# Fitting a minibinder to a Stappiaceae substrate-binding protein

The target was a transporter substrate-binding domain-containing protein from Stappiaceae, and the binder a 67-residue minibinder.

Target sequence: MKIKKTLLAILLVLPNTTAKSVLAEQFSFAIGEWPPFVSETLPGGGLHSKKIADVFGSQGHEVSFQFFPWRRSMELTKTGTFPATFSWSHLQEREVDYQYPKQPVDELNDVYFYRKDRFPAGLTPMSFDELKSQSLTVVGVGGYWYETVLKKHGVVFQIVATEEQAWKMLLHGRADIYIENDISGDIQKRQFLSERAEEITRSQPFRTIPLYILFSRKHPDAPHMMKIWDDGMTKLSVSGSNSETQ

Starting binder: DSDFLALLKAFLSSSDSDKKREIFAEMVIILYKRYKELSKNASSEEKKKLAEIIYRIMEILYRQLSS

Backbone model:
């Protein structure tokens, strides 16, 4: 470290040098458990985490991930304790405390999970207004995107603290629907319901939406990190476009 | 693992996007279980190497789901 500081001082004297390339910056993210996309048990933290690490790494920067309950991670980012969190959808009200980059991390499907015997003909991917008009009830985890959206549409919903509680309410008929990503929901279903997971199925997607990194408006590193992310993702997009034109 | 190979065959042969995504979730569950089993007594470096292999398998399969 002392040798690198000396090189940094020397490089700052040289013309057109970027001394920061000698001391790779480490940027921290506050995140949670949402396999396969975000998970402490996999290297790089899951599909989203590893993609973010690779994009920042391609720009010469290292990242670290710290895992908390998702609501805590949002709060730590809001206060500027952490510069960023990720795998969140866009909500207008979130723009007060967070800045959204141009480039999403991923685009994911949201579906309705339901009991097969409750809807033996299947459940269509209806709108929230249609859920209300059919008096269908929803269970969800507090603090996620659907809490305010369902309220705006007048849908009857019940908030629980954990995904496990939501799945058990669905299984026991205490709600008609649980809203989740199709892949993560299929995993959660097996994880929390075991053999009884076969009693639950899902609709076709009712939406496909982008998920983002949310950058703190209070942390001094956040604007720089957002530029690193958007620049790195733009380079990937140009490469993909060129391969398609042939 | 014969269960994983059967799922992989079904995944690669399926033309139904929804079915492919269901099979992907099942494959992820098996990969998680396998990682836990193999890493139980593994060194820190062996865990890192194994987890990178698991991630690469997941990423390759996940890219097949992009529309």
């Amino acid at each position: 470290m002392k040798i690198k500081k000396t090189l940094l001082a020397i490089l700052l004297v040289l013309p057109n040098t970027t001394a920061k390339s000698v001391l790779a910056e480490q940027f921290s993210f506050a995140i949670g458990e949402w396999p396969p996309f975000v998970s402490e048990t996999l290297p790089g933290g899951g599909l989203h985490s590893k993609k973010i690490a690779d994009v920042f790494g391609s720009q010469g920067h290292e990242v670290s991930f710290q895992f908390f309950p998702w609501r805590r991670s949002m709060e730590l980012t809001k206060t500027g304790t952490f510069p960023a969190t990720f795998s969140w959808s866009h909500l207008q009200e979130r723009e007060v405390d967070y800045q959204y980059p141009k480039q999403p991390v991923d685009e994911l499907n949201d579906v309705y999970f339901y009991r097969k015997d409750r809807f033996p003909a299947g459940l269509t991917p209806m709108s929230f207004d249609e859920l209300k008009s059919q008096s269908l009830t929803v269970v969800g985890v507090g603090g996620y995107w659907y809490e305010t959206v369902l309220k705006k549409h007048g849908v009857v919903f019940q908030i629980v603290a954990t995904e496990e509680q939501a799945w058990k309410m669905l299984l026991h008929g205490r709600a008609d629907i649980y809203i989740e990503n199709d892949i993560s929901g299929d995993i959660q279903k097996r994880q929390f319901l075991s053999e009884r997971a076969e009693e639950i199925t899902r609709s076709q997607p009712f939406r496909t939406i982008p998920l983002y990194i949310l950058f703190s408006r209070k942390h001094p590193d956040a604007p720089h990190m957002m530029k690193i992310w958007d620049d790195g993702m733009t380079k990937l997009s140009v490469s993909g476009s060129n391969s398609e034109t042939q | 693992d014969s269960d994983f190979l059967a799922l992989l065959k079904a995944f690669l042969s399926s033309s139904d996007s929804d079915k492919k995504r269901e099979i992907f979730a099942e494959m992820v569950i098996i990969l998680y279980k396998r990682y836990k089993e193999l890493s139980k007594n593994a060194s820190s470096e062996e865990k890192k190497k194994l987890a990178e292999i698991i991630y690469r398998i997941m990423e390759i399969l996940y890219r097949q789901l992009s529309s």

The site on the target combined a loop (P35 to G46), helical residues L47 and K50, strand residues D106 and R202, and a helix carrying D182, I183, D186, I187 and R190. The binder faced it with helices 2 and 3. All structures and binding outcomes described here were computed, not measured.

## 1. E22R, A25G, Y62F

Were the binder to take on these mutations, the predicted result would be a loss of binding. Binder F62 kept the tyrosine's packing but lost its hydrogen bond to target D106. R22 exchanged one like-charge neighbour, target D186, for another, R202, while G25 offered less surface. Any of these could have contributed.

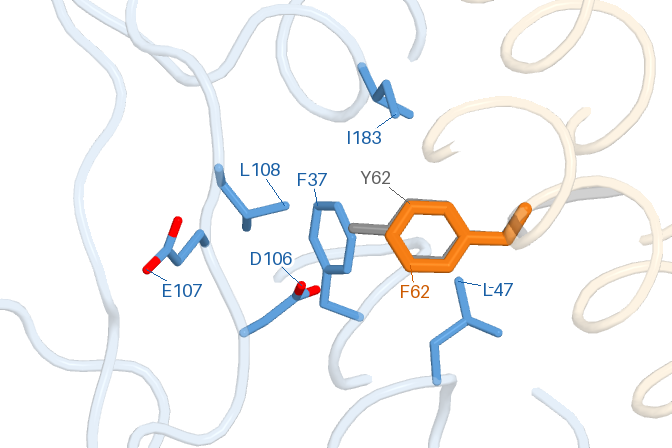
Y62F beside target F37, L47, D106 and I183, with the old side chain gray, the new one orange and target residues blue. In every panel, a dashed line is a polar contact in that particular model; the description keeps to bonds found in a majority of the models.

## 2. E26D, S67K

This candidate was predicted to perform on par with the current lead, still the starting design, and was not adopted. The shorter D26 preserved the salt bridge to target R190, and binder position 67 made no lasting contact either way.

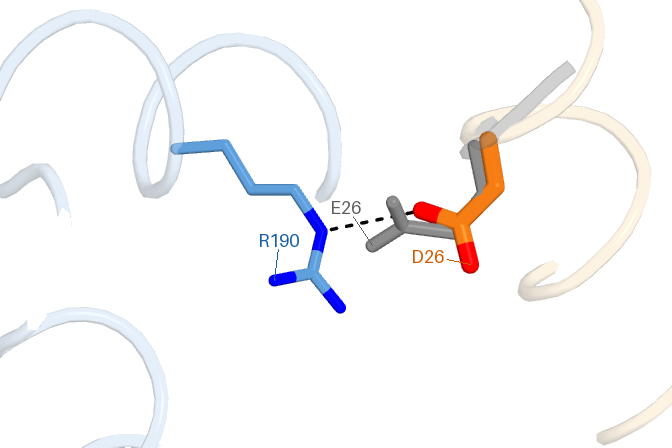
E26D beside target R190.

## 3. F24I, E26H, V28A

This variant was expected to show far weaker binding than the current lead. Binder F24 had rested against target I183, V28 against P36 and I187, and E26 had paired with R190. No reliable complex emerged, perhaps because hydrophobic bulk and a complementary charge were removed together.

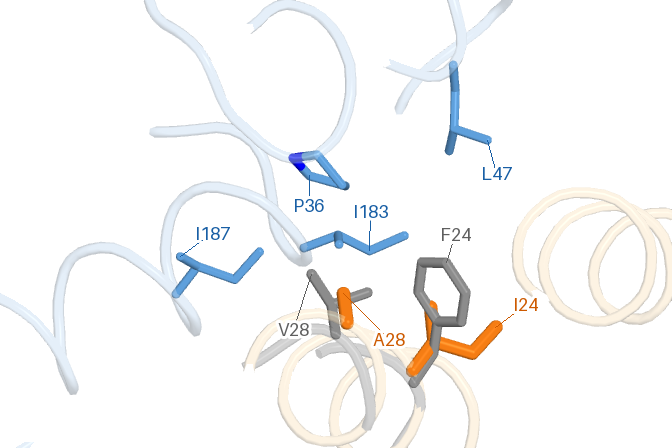
F24I and V28A with target P36, I183 and I187.

## 4. D18N, E26D, I54S

The binder bearing these mutations outperformed the current lead in prediction and replaced it. N18 traded a salt bridge with target R202 for a hydrogen bond, D26 held R190, and S54 made a new contact with target P43. Binder E22 also no longer lay near target D186. Since E26D had appeared neutral before, the other mutations were the likelier contributors.

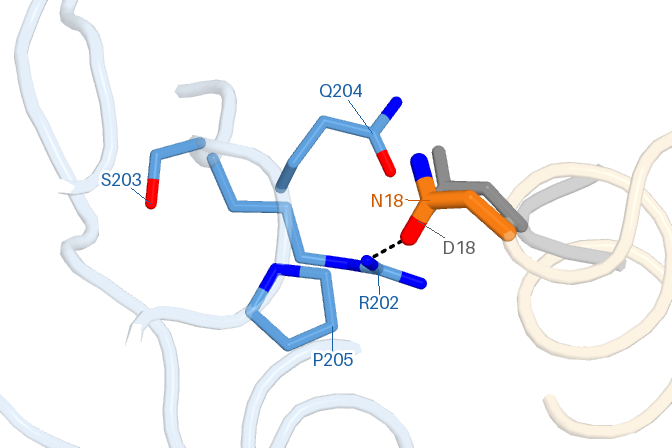
D18N with target R202 and Q204.

## 5. A51S, E59D

This variant was a stronger predicted binder and became the current lead. Binder A51 had touched target P43, whereas S51 hydrogen-bonded to the backbone of G44. Binder position 59 remained marginal, grazing target L47 and now E244. The new bond plausibly explained the gain, although A51S was not tested alone.

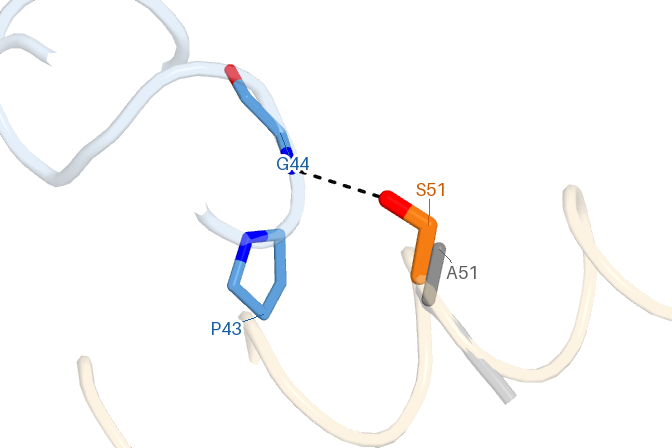
A51S with target P43 and G44.

## 6. A25Y, Y55Q, M58V

These mutations brought a large predicted loss of binding, with no dependable placement of the binder. Its A25 had lain against target D186, Y55 across P43, L47 and K50, and M58 against G46 and L47. Tyrosine may have crowded position 25 while the smaller replacements left L47 uncovered.

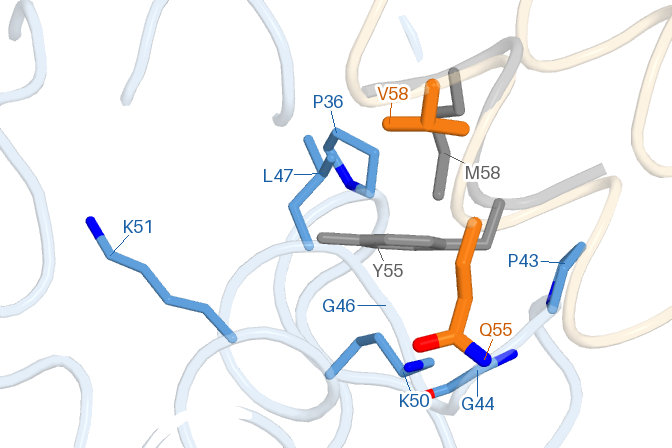
Y55Q and M58V, laid onto the earlier design's pose, with target P43, G46, L47 and K50.

## 7. S51D, E52P, L65I

This candidate performed far worse than the current lead in the modelling. Binder D51 lost the hydrogen bond to target G44, and P52 gave up a salt bridge with K50. Proline may also have distorted helix 3. Closer contact between binder I65 and target I183 evidently did not compensate.

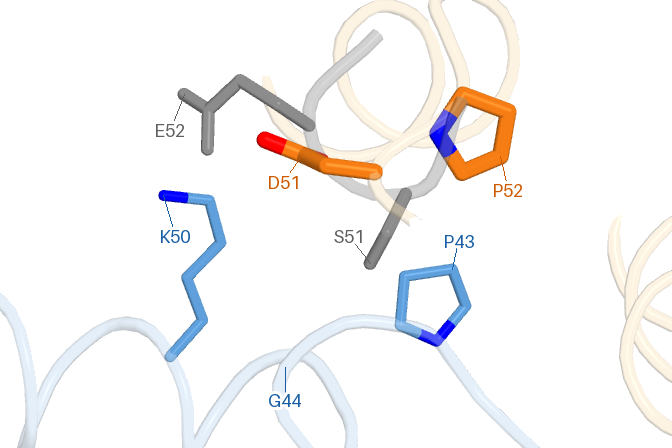
S51D and E52P with target P43, G44 and K50.

## 8. N18S

Binding of N18S was expected to match that of the current lead, which stayed. Serine kept the backbone hydrogen bond to target R202 and added another bond to that residue without apparent benefit, suggesting that either small polar side chain would serve.

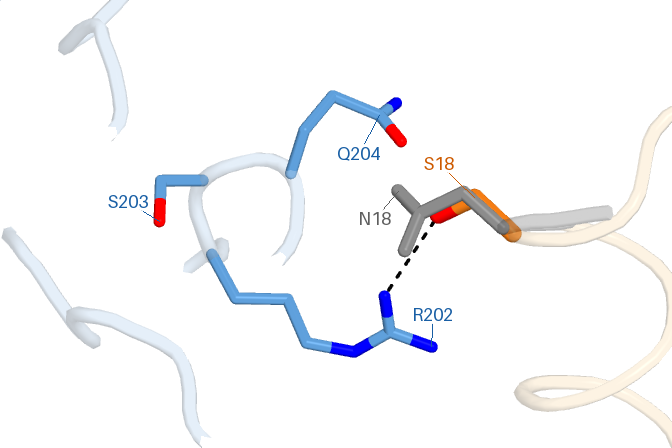
N18S with target R202, S203 and Q204.

## 9. F24I, Y55T

The binder bearing this pair underperformed the current lead by a wide predicted margin. Aromatic rings that had covered target I183 (binder F24) and P43, L47 and K50 (binder Y55) gave way to shorter, beta-branched side chains. Lost reach may explain why no credible complex formed, but the two effects could not be separated.

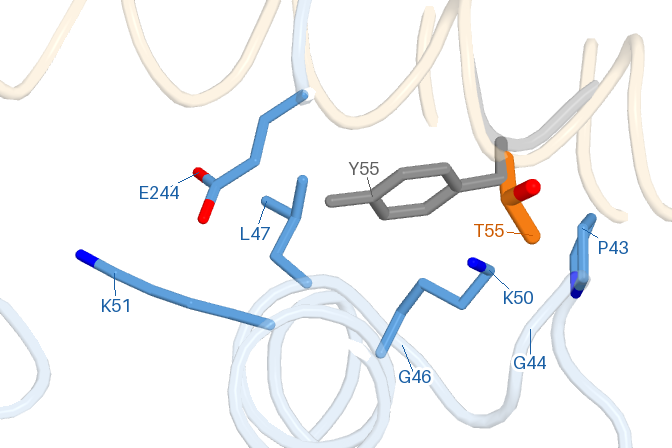
Y55T, laid onto the earlier design's pose, with target P43, L47 and K50.

## 10. V28L, D59P, Y62R

This variant was a far weaker predicted binder, and its position on the target was uncertain. Arginine replaced the binder ring that had met target F37, L47, D106 and I183. Leucine added bulk where V28 had fitted against P36 and I187, and proline entered helix 3. Each was a plausible liability.

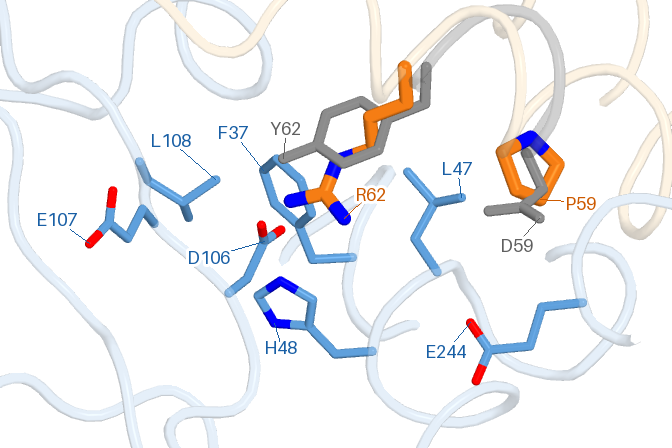
Y62R and D59P, laid onto the earlier design's pose, with target F37, L47, D106 and E244.

## 11. Y32D, Y62L

With these mutations, the computed result was a large loss of binding. Binder D32 still hydrogen-bonded to target T41 but no longer lay against it, and L62 lost F37 and D106. The binder shifted, pairing its E22 with target R190 and drawing I29 away from I187. The aromatic rings may have helped fix its orientation.

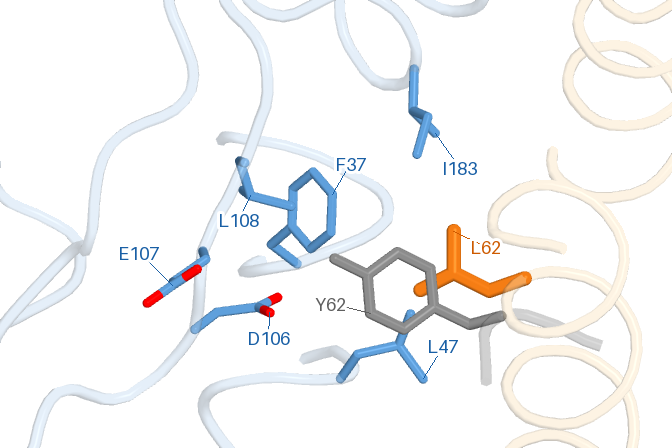
Y62L with target F37, L47, D106 and I183.

## 12. Y32W

Y32W was predicted to perform better than the current lead and took its place. The larger ring kept target T41 and L42, reached P35, and added a hydrogen bond to the T41 backbone. Binder L31, Y35 and K36 gained contacts with target P43, L42 and T41, respectively. This gain belonged to a single mutation and probably reflected fuller coverage of the loop.

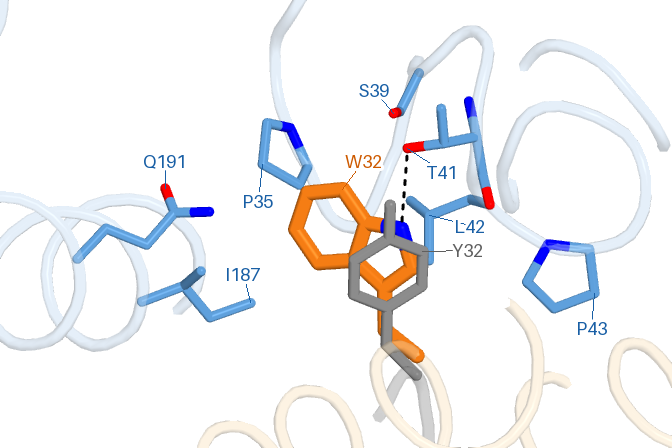
Y32W with target P35, T41, L42 and P43.

## 13. Y55W, Y62M

This variant was predicted to show weaker binding than the current lead. Binder W55 retained target K50 but lost P43 and L47, so a larger ring did not cover more here. M62, like the earlier leucine, kept L47 and I183 but lost F37 and D106.

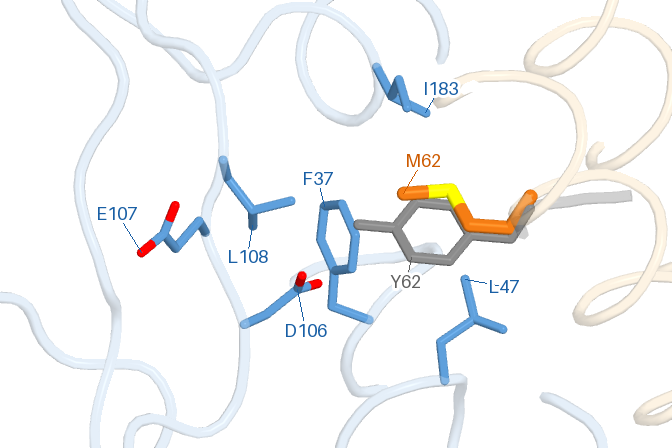
Y62M with target F37, L47, D106 and I183.

## 14. S54A, R56Y

The binder bearing this pair performed like the current lead in prediction and was set aside. A54 still touched target P43, suggesting that the serine hydroxyl was dispensable. Binder position 56 stayed out of the interface, and L31 lost P43 at no evident cost.

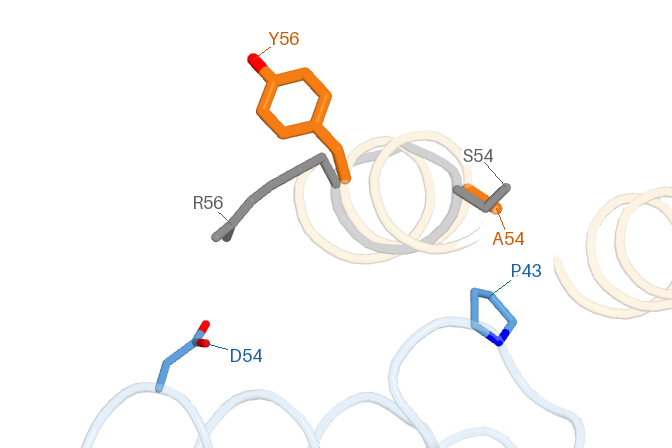
S54A and R56Y with target P43 and D54.

## 15. E22R, Q64E

This variant was predicted to be an equally effective binder, and the current lead stood. Binder E22, again near target D186, became an arginine near R202, apparently swapping one repulsion for another. Position 64 made no persistent contact. In hindsight, A25G or Y62F more probably caused the first candidate's decline.

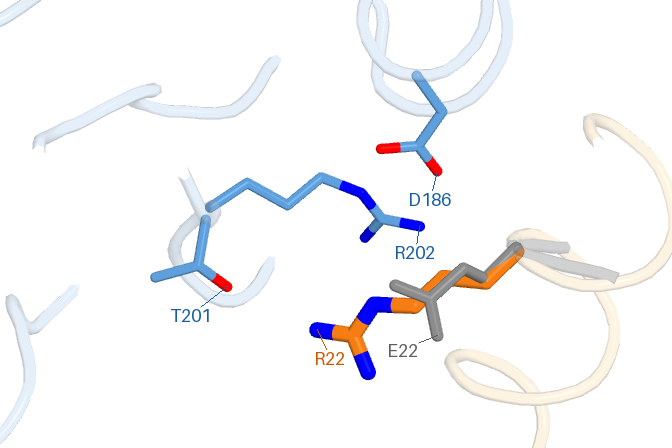
E22R with target D186 and R202.

## 16. W32I, Y35I, K36E

These mutations produced a large predicted loss of binding. Binder I32 kept only target L42, I35 kept only P43, and E36 let go of T41. Binder L31, S51 and S54 also lost their contacts with the target loop, suggesting that its hold on both helices had loosened.

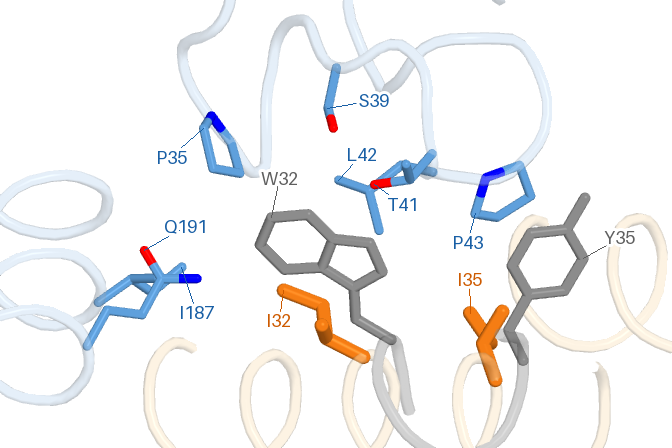
W32I and Y35I with target P35, T41, L42 and P43.

## The final design

The best design was candidate 12, carrying D18N, E26D, Y32W, A51S, I54S and E59D. Its predicted binding was far better than the starting design's, and its interface was modelled with confidence. In the final model, binder N18 hydrogen-bonded to target Q204.

Final binder: DSDFLALLKAFLSSSDSNKKREIFADMVIILWKRYKELSKNASSEEKKKLSEISYRIMDILYRQLSS

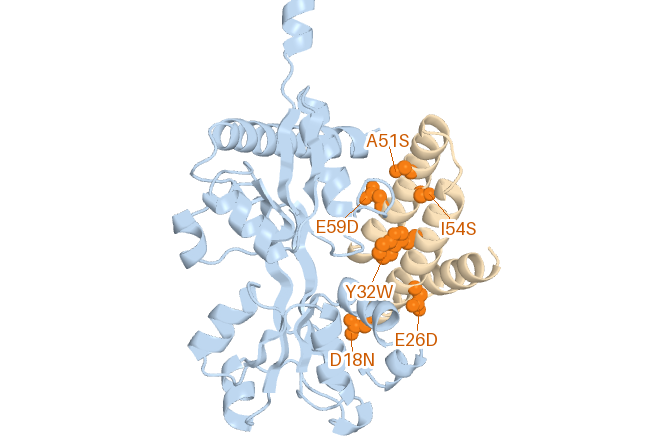
The final complex, with the target pale blue, the binder pale orange and side chains that differ from the start as orange spheres.

## What the target wants

The predictions favored broad coverage of the target's P35 to G44 loop. Tryptophan at binder position 32 had the most direct support, accompanied by Y35 and K36, a serine at 51 to bond with the loop backbone, and a small residue at 54.

They also favored keeping binder F24, V28 and I29 against target I183 and I187, and Y55 and M58 over L47. Y62 combined hydrophobic packing with a hydrogen bond to target D106. Every candidate replacing F24, V28, Y55 or Y62 fared worse, though always with other mutations present.

At the polar edges, the favored designs paired binder R21 with target D182, an acid at 26 with R190, and E52 with K50. Binder positions 18, 22, 56, 64 and 67 appeared tolerant of the substitutions tried. The predictions argued against shrinking the interfacial aromatics, placing proline in helix 3, or assuming that a larger ring would fit everywhere.